A tryptophan on one of the target's strands marks this site, among glutamates, a lysine and neighbouring cysteine-bearing loops. The target is an SRCR domain-containing protein from an unclassified Streptomyces, possibly a single domain of it, and the binder is a 114-residue nanobody. Every structure and outcome here is a computed prediction, with no affinity measurement behind it.

Target sequence: MTESLPADVADVLAAVLNTDSPVHAALRRQVPHLSVRARCTCGCGTAYFELDTAEVAPAPADPGTVVAAEAQLVTEAGECPGKVLAFMEGGYLSWLEVCSWSDDIEVTLAAARHWIQPRS

Starting nanobody: QVQLVETGGGLVQPGGSLRLSCTASGFKRPIKLMTWYRQAPGKQRELVAVIRIELGFTNYTDSVRGRFTISRDNTKNMVYLQMNSLKPEDTAVYYCNVYGNDSWGQGTQVTVSS

Folding the sequences together gives this model.
Amino acid sequence: MTESLPADVADVLAAVLNTDSPVHAALRRQVPHLSVRARCTCGCGTAYFELDTAEVAPAPADPGTVVAAEAQLVTEAGECPGKVLAFMEGGYLSWLEVCSWSDDIEVTLAAARHWIQPRS
Amino acid sequence: QVQLVETGGGLVQPGGSLRLSCTASGFKRPIKLMTWYRQAPGKQRELVAVIRIELGFTNYTDSVRGRFTISRDNTKNMVYLQMNSLKPEDTAVYYCNVYGNDSWGQGTQVTVSS
Repeated sequence: MTESLPADVADVLAAVLNTDSPVHAALRRQVPHLSVRARCTCGCGTAYFELDTAEVAPAPADPGTVVAAEAQLVTEAGECPGKVLAFMEGGYLSWLEVCSWSDDIEVTLAAARHWIQPRS
Repeated sequence: QVQLVETGGGLVQPGGSLRLSCTASGFKRPIKLMTWYRQAPGKQRELVAVIRIELGFTNYTDSVRGRFTISRDNTKNMVYLQMNSLKPEDTAVYYCNVYGNDSWGQGTQVTVSS
């Protein structure tokens, strides 16, 4: 059994895997099987995943590496200092990347939990 | 602020090779992720290759795996895409991106035709 995902990872994945598409539906089914095998050493919170592919089906997608989901980050002040990208490989979630381009605003995966606009 | 210049595109026959270069300037933060995307006429921009600067991990979309190689020069903040065994399906404008943001250069055209 995999351990529970850290809250920053779980919250961001839930926020970006939010459509009715067959790809997102398959990826949401993978989340309970996911564990974080590593984080970026820079402290940004980018998380690298591991899962047992025998336990869950792949998404219907290109077998290579693709961006499965993304969201721009919007602060309470309305600035867009970064983005999150969920990458998949062979139809399986592979890593969650935190991208940052602001000199003034620290962007981490923990902060991103609060800056992804809900779909309505 | 950040400027991206893609070079190295051109017209080439099937089976040929090209090497694309991306020069990034005007940035104040360490670059962590560098990517190549491409956009064919009438299609959406798609990921081609990605390199994570930490540990040098590289990943590719399936259609280019084994034919394309992404690499970088840390001292110059330059990224390369070596494209071998080119196919007509590789015809597109190729773009690099260094922060994941919506700042795109003009791109460089690659045309593969006999």

Numbering is sequential along each chain, not an antibody scheme. Initially, the nanobody's CDR2 meets that tryptophan, W95, along with target E97 and T41, while CDR1 and CDR3 reach the target's W101–D103 loop. The starting design serves as the current lead until a variant outranks it.

## Round 1: V50P

V50P ranks far lower. Binder V50, in CDR2, rests against target W95, whereas the proline variant cannot be placed reliably. Proline lacks a backbone NH and may distort the strand supporting this contact.

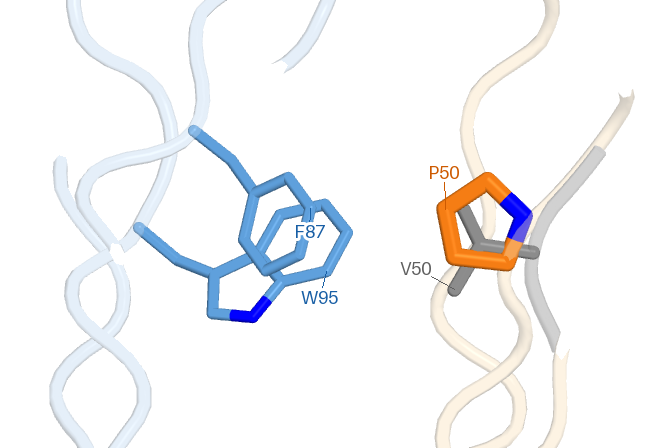
V50P near target F87 and W95, with the old side chain gray, the new one orange and target residues blue. In every panel, a dashed line is a polar contact in that particular model; the text counts only contacts that most of the models share.

## Round 2: R29Y/L33Y/G100W

With R29Y/L33Y/G100W, the modelled interface deteriorates. Previously, binder R29 hydrogen-bonds to the target S102 backbone, binder L33 lies against target E97, and the binder G100 backbone hydrogen-bonds to target K83. The variant's position is uncertain; the added aromatic bulk may crowd the site, but no single edit can be blamed.

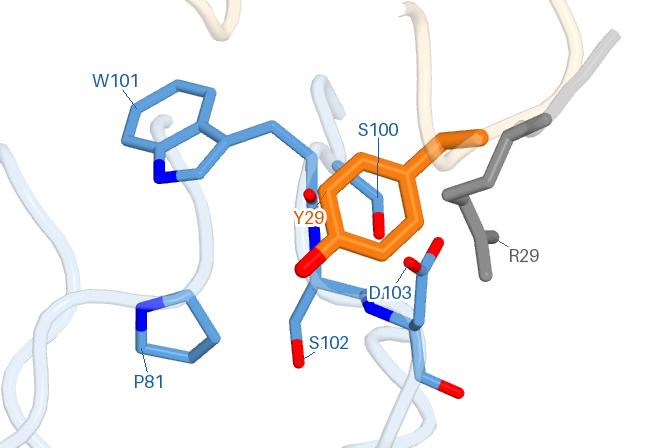
R29Y, overlaid on the earlier pose, near target S100, W101, S102 and D103.

## Round 3: R29K/R52K/G100I

R29K/R52K/G100I ranks higher and becomes the current lead. In CDR1, K29 keeps the bond to the target S102 backbone and adds contact with target W101. In CDR2, K52 retains the salt bridge to target E97 but loses arginine's contacts with target Y48. Binder I100 gives up the bond to target K83 and only grazes W101, while binder Y99 settles against K83. The lysines preserve positive charge beside acidic residues, though credit belongs to the edits jointly.

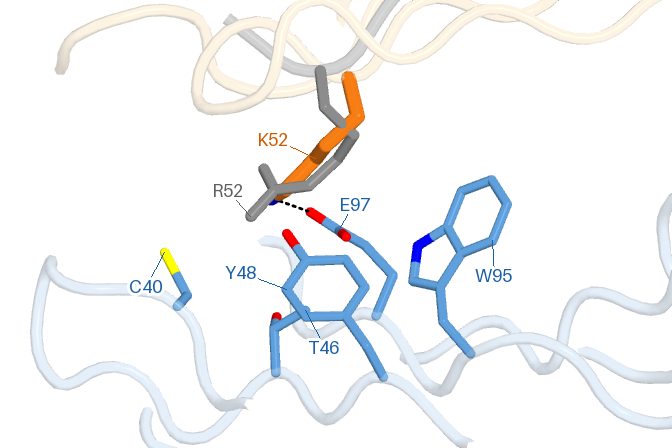
R52K near target Y48, W95 and E97.

## Round 4: K52E/I100G/N101S

K52E/I100G/N101S ranks far below the current lead and yields no dependable pose. Binder E52 would put a negative charge where lysine pairs with target E97. Repulsion is plausible, but the CDR3 edits, both at residues that skim target W101, prevent a separate verdict.

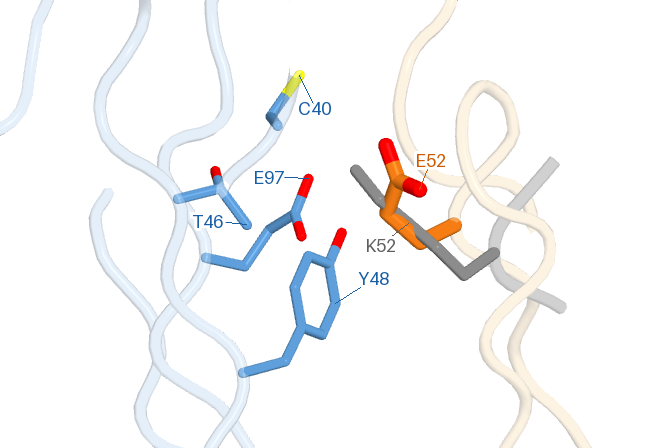
K52E near target T46, Y48 and E97.

## Round 5: E54I

The modelled interface deteriorates with E54I. Binder E54, in CDR2, touches target C40 and hydrogen-bonds to target Y48 and to T41, including its backbone. Isoleucine cannot form these side-chain bonds and finds no lasting contact, suggesting that this edge favors a polar group.

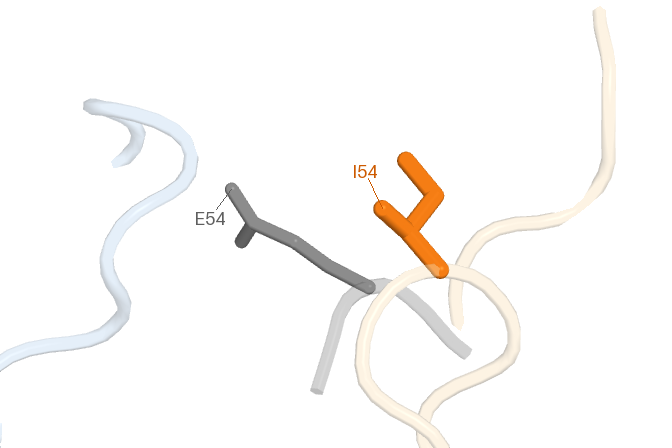
E54I, with the old binder overlaid on the new pose and no target residue close enough to draw.

## Round 6: Y99K

Y99K ranks much lower. The tyrosine in CDR3 lies against target K83 and C99, while lysine merely brushes target W101. The likely costs are the lost ring surface and a positive charge brought near K83.

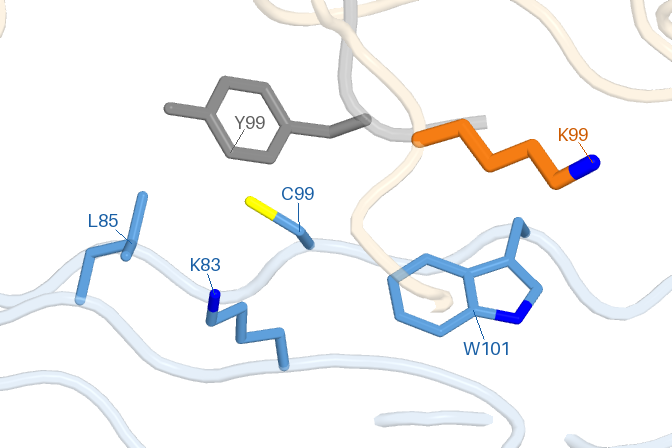
Y99K near target K83, L85, C99 and W101.

## Round 7: F57Y

F57Y leaves the ranking essentially unchanged and is not kept. Either ring at this CDR2 position contacts target W95. Tyrosine adds a hydrogen bond to target E89 without evident benefit, perhaps because both groups must give up water to form it.

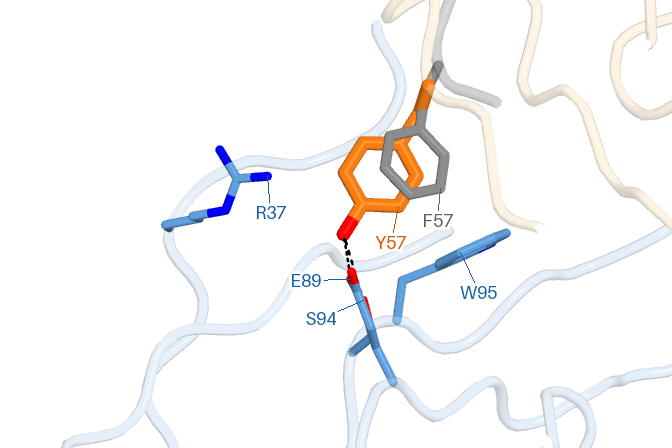
F57Y near target E89, S94 and W95.

## Round 8: I100Y

I100Y ranks lower. Tyrosine makes fuller contact with target W101 than isoleucine does, but neighbouring binder Y99 leaves target K83 and C99. The larger residue seems to gain its contact at its neighbour's expense.

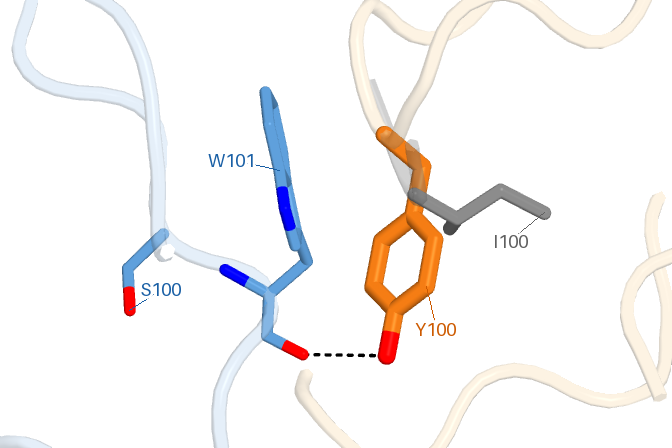
I100Y near target S100 and W101.

## Round 9: K52R/I100G/N101S

Under K52R/I100G/N101S the modelled interface deteriorates sharply, and no placement is convincing. Arginine can replace the binder K52 salt bridge to target E97, as the starting design shows, so charge reversal cannot explain the CDR3 pair's repeated poor showing. Binder G100 is also a starting residue, which casts suspicion on N101S without isolating it.

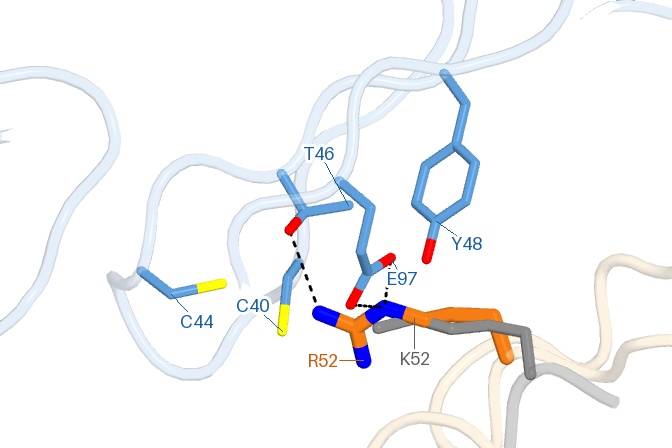
K52R near target T46, Y48 and E97.

## Round 10: L33I/Y99K/I100V

L33I/Y99K/I100V ranks far lower, leaving the binding mode unresolved. In the current lead, binder L33 contacts target F87 and E97, binder Y99 meets target K83 and C99, and binder I100 grazes target W101. Y99K is damaging alone and could account for the result, so the conservative edits remain unjudged.

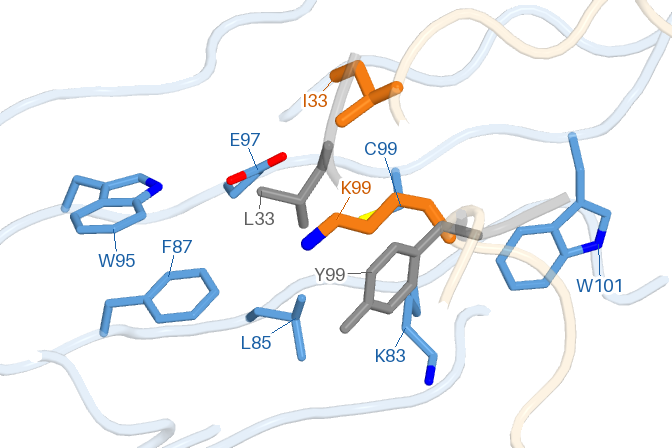
Y99K and L33I near target K83, L85, F87, E97 and C99.

## Round 11: Y99P

With Y99P, the design ranks far lower and cannot be positioned with confidence. Proline removes the ring that lies against target K83 and C99, and its constrained backbone may also reshape CDR3.

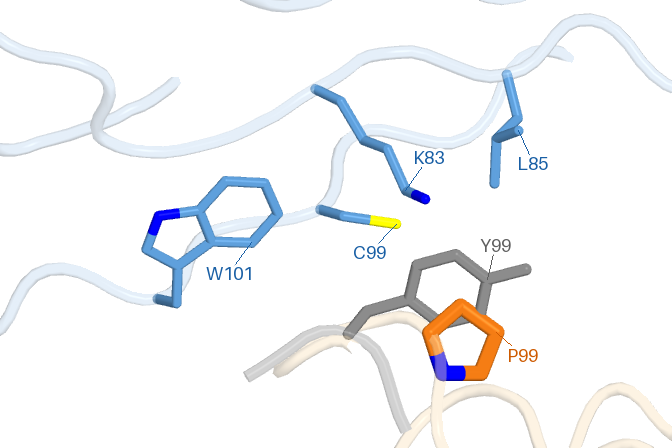
Y99P near target K83, L85, C99 and W101.

## Round 12: F57W

F57W ranks about level with the current lead, which stays. Tryptophan contacts target W95 just as phenylalanine does, so the position appears to have room for a larger ring without rewarding it.

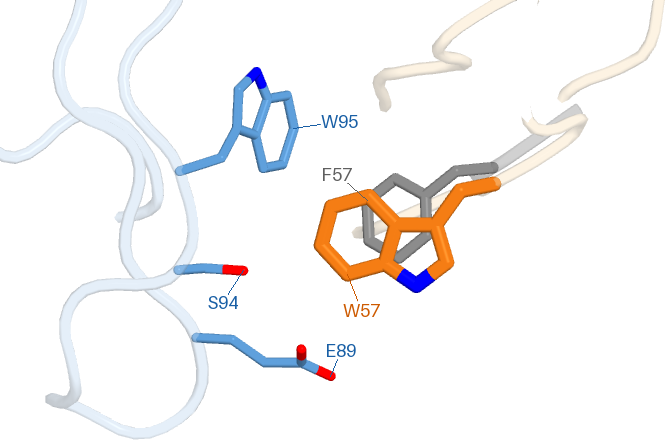
F57W near target E89, S94 and W95.

## Round 13: K52W

The modelled interface deteriorates severely with K52W, and no reliable pose emerges. This lone edit removes the salt bridge to target E97 and introduces a bulky, neutral ring. Either lost charge or crowding could be responsible.

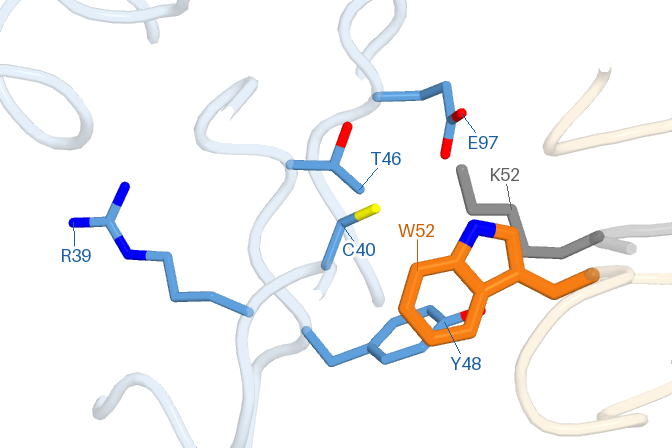
K52W near target T46, Y48 and E97.

## Round 14: L33V/I100Y/N101S

L33V/I100Y/N101S ranks much lower, with an uncertain pose. Valine shortens the CDR1 side chain reaching target F87 and E97, while the other edits alter CDR3 beside target W101. I100Y is already unfavorable alone, and N101S again accompanies a large decline, but their shares cannot be separated from that of L33V.

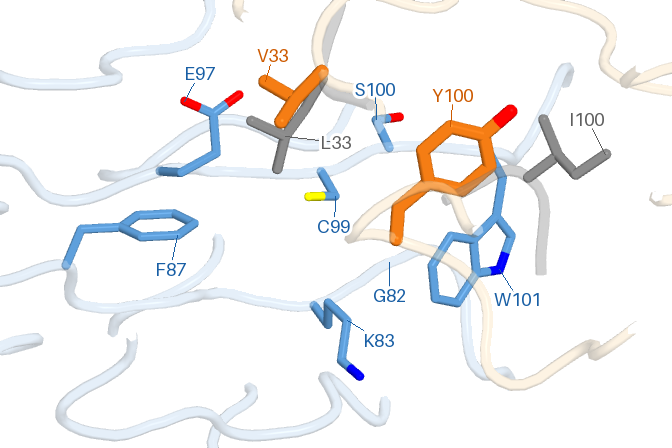
I100Y and L33V, overlaid on the earlier pose, near target K83, F87, E97 and W101.

## Round 15: K32A

K32A ranks far lower and leaves the nanobody without a trustworthy placement. Binder K32, in CDR1, leans on target C42, which alanine is probably too short to reach. That modest contact hardly explains so large an effect.

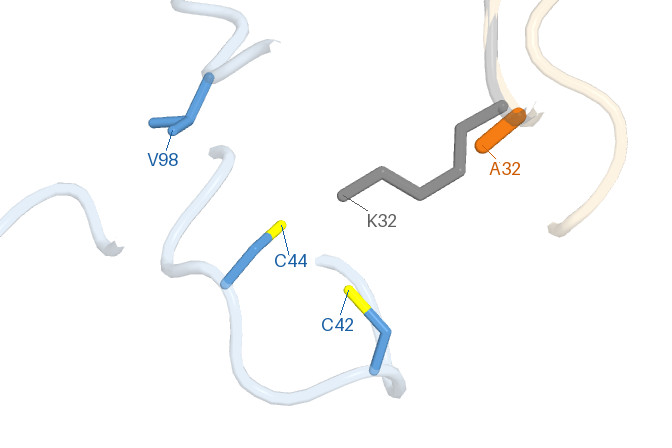
K32A near target C42, C44 and V98.

## Round 16: T58S

The modelled interface improves with T58S, which is carried forward. Neither residue at this CDR2 position holds a steady target contact. Elsewhere, binder L47 gains contact with target T65 and F87, and binder N59 hydrogen-bonds to T65, while binder D62 loses its bond to the target G64 backbone. The benefit is presumably indirect, through a shift in how the neighbouring residues sit.

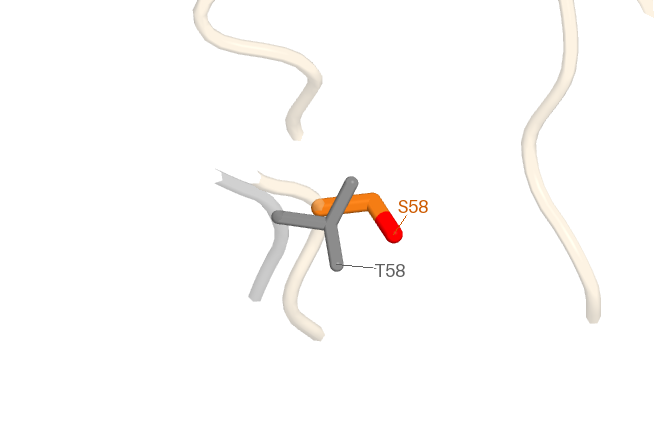
T58S, with no target residue close enough to draw.

## Round 17: Y99S

Y99S ranks lower. Binder Y99 now spans target K83, L85 and C99, whereas serine reaches only C99. Binder E54 also loses its hold on target C40 and T41, suggesting that the ring helps steady the whole interface.

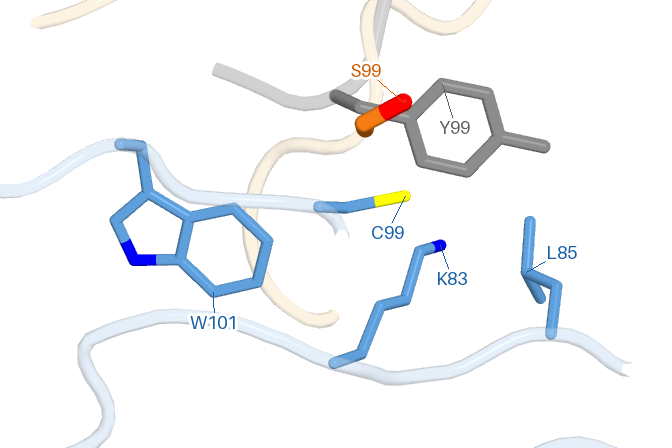
Y99S near target K83, L85, C99 and W101.

## Round 18: F57Y

Applied to the lead carrying S58, F57Y ranks lower. Tyrosine again contacts target W95 and hydrogen-bonds to target E89, but binder L47 leaves target T65 and F87. Those contacts arrived with T58S, which may explain why a previously neutral edit now has a cost.

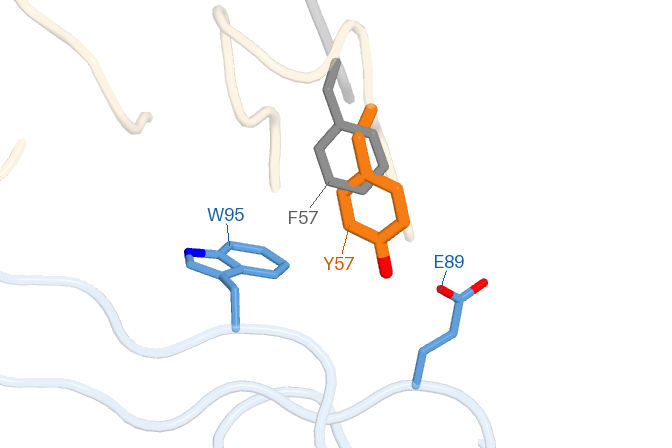
F57Y near target E89 and W95.

## Round 19: N59S

N59S ranks higher and becomes the current lead. In CDR2, serine keeps the hydrogen bond to target T65 but gives up asparagine's packing there and its bond to target E89. These losses do not explain the gain, although a smaller side chain may let the surfaces fit more closely.

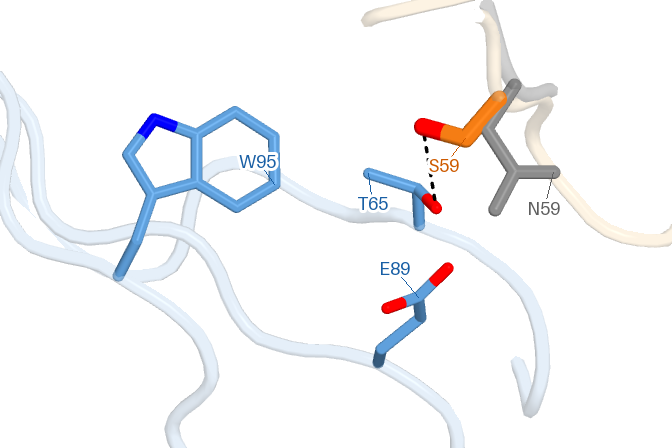
N59S near target T65, E89 and W95.

## What the target asks of a binder

The best design overall carries R29K/R52K/T58S/N59S/G100I. It ranks far higher than the start, and its interface is predicted with confidence.

Final nanobody: QVQLVETGGGLVQPGGSLRLSCTASGFKKPIKLMTWYRQAPGKQRELVAVIKIELGFSSYTDSVRGRFTISRDNTKNMVYLQMNSLKPEDTAVYYCNVYINDSWGQGTQVTVSS

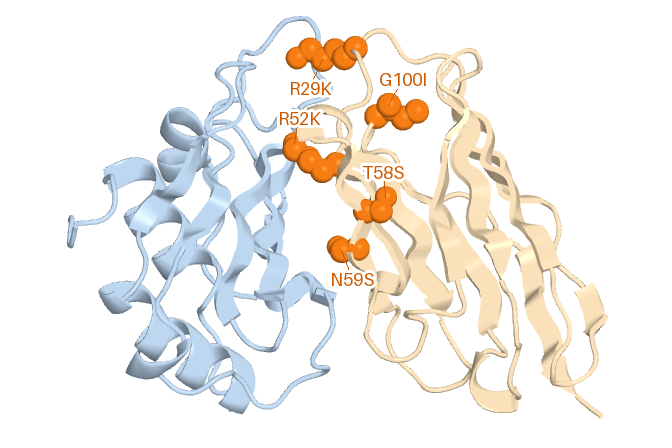
The final complex, with the target pale blue, the binder pale orange and side chains differing from the start as orange spheres.

The predictions favor a hydrophobic centre, with binder V50 and F57 against target W95, binder L33 and L47 against target F87, and the ring of binder Y99 across target K83, L85 and C99. Around it, they favor a positive residue at binder position 52 for target E97 and a hydrogen-bonding glutamate at 54 for target T41. Binder K28 pairs with target D103, and binder K29 bonds to the target S102 backbone. Small serines suit binder positions 58 and 59, with the latter and the binder Y60 backbone engaging target T65.

In the binder, the predictions argue against proline at 50 or 99, lysine or serine at 99, tryptophan at 52, isoleucine at 54 and tyrosine at 100, while altering the ring at 57 brings no gain. They also favor keeping K32, although it makes no steady contact in the final model, and, more tentatively, N101, whose replacement is never tested alone.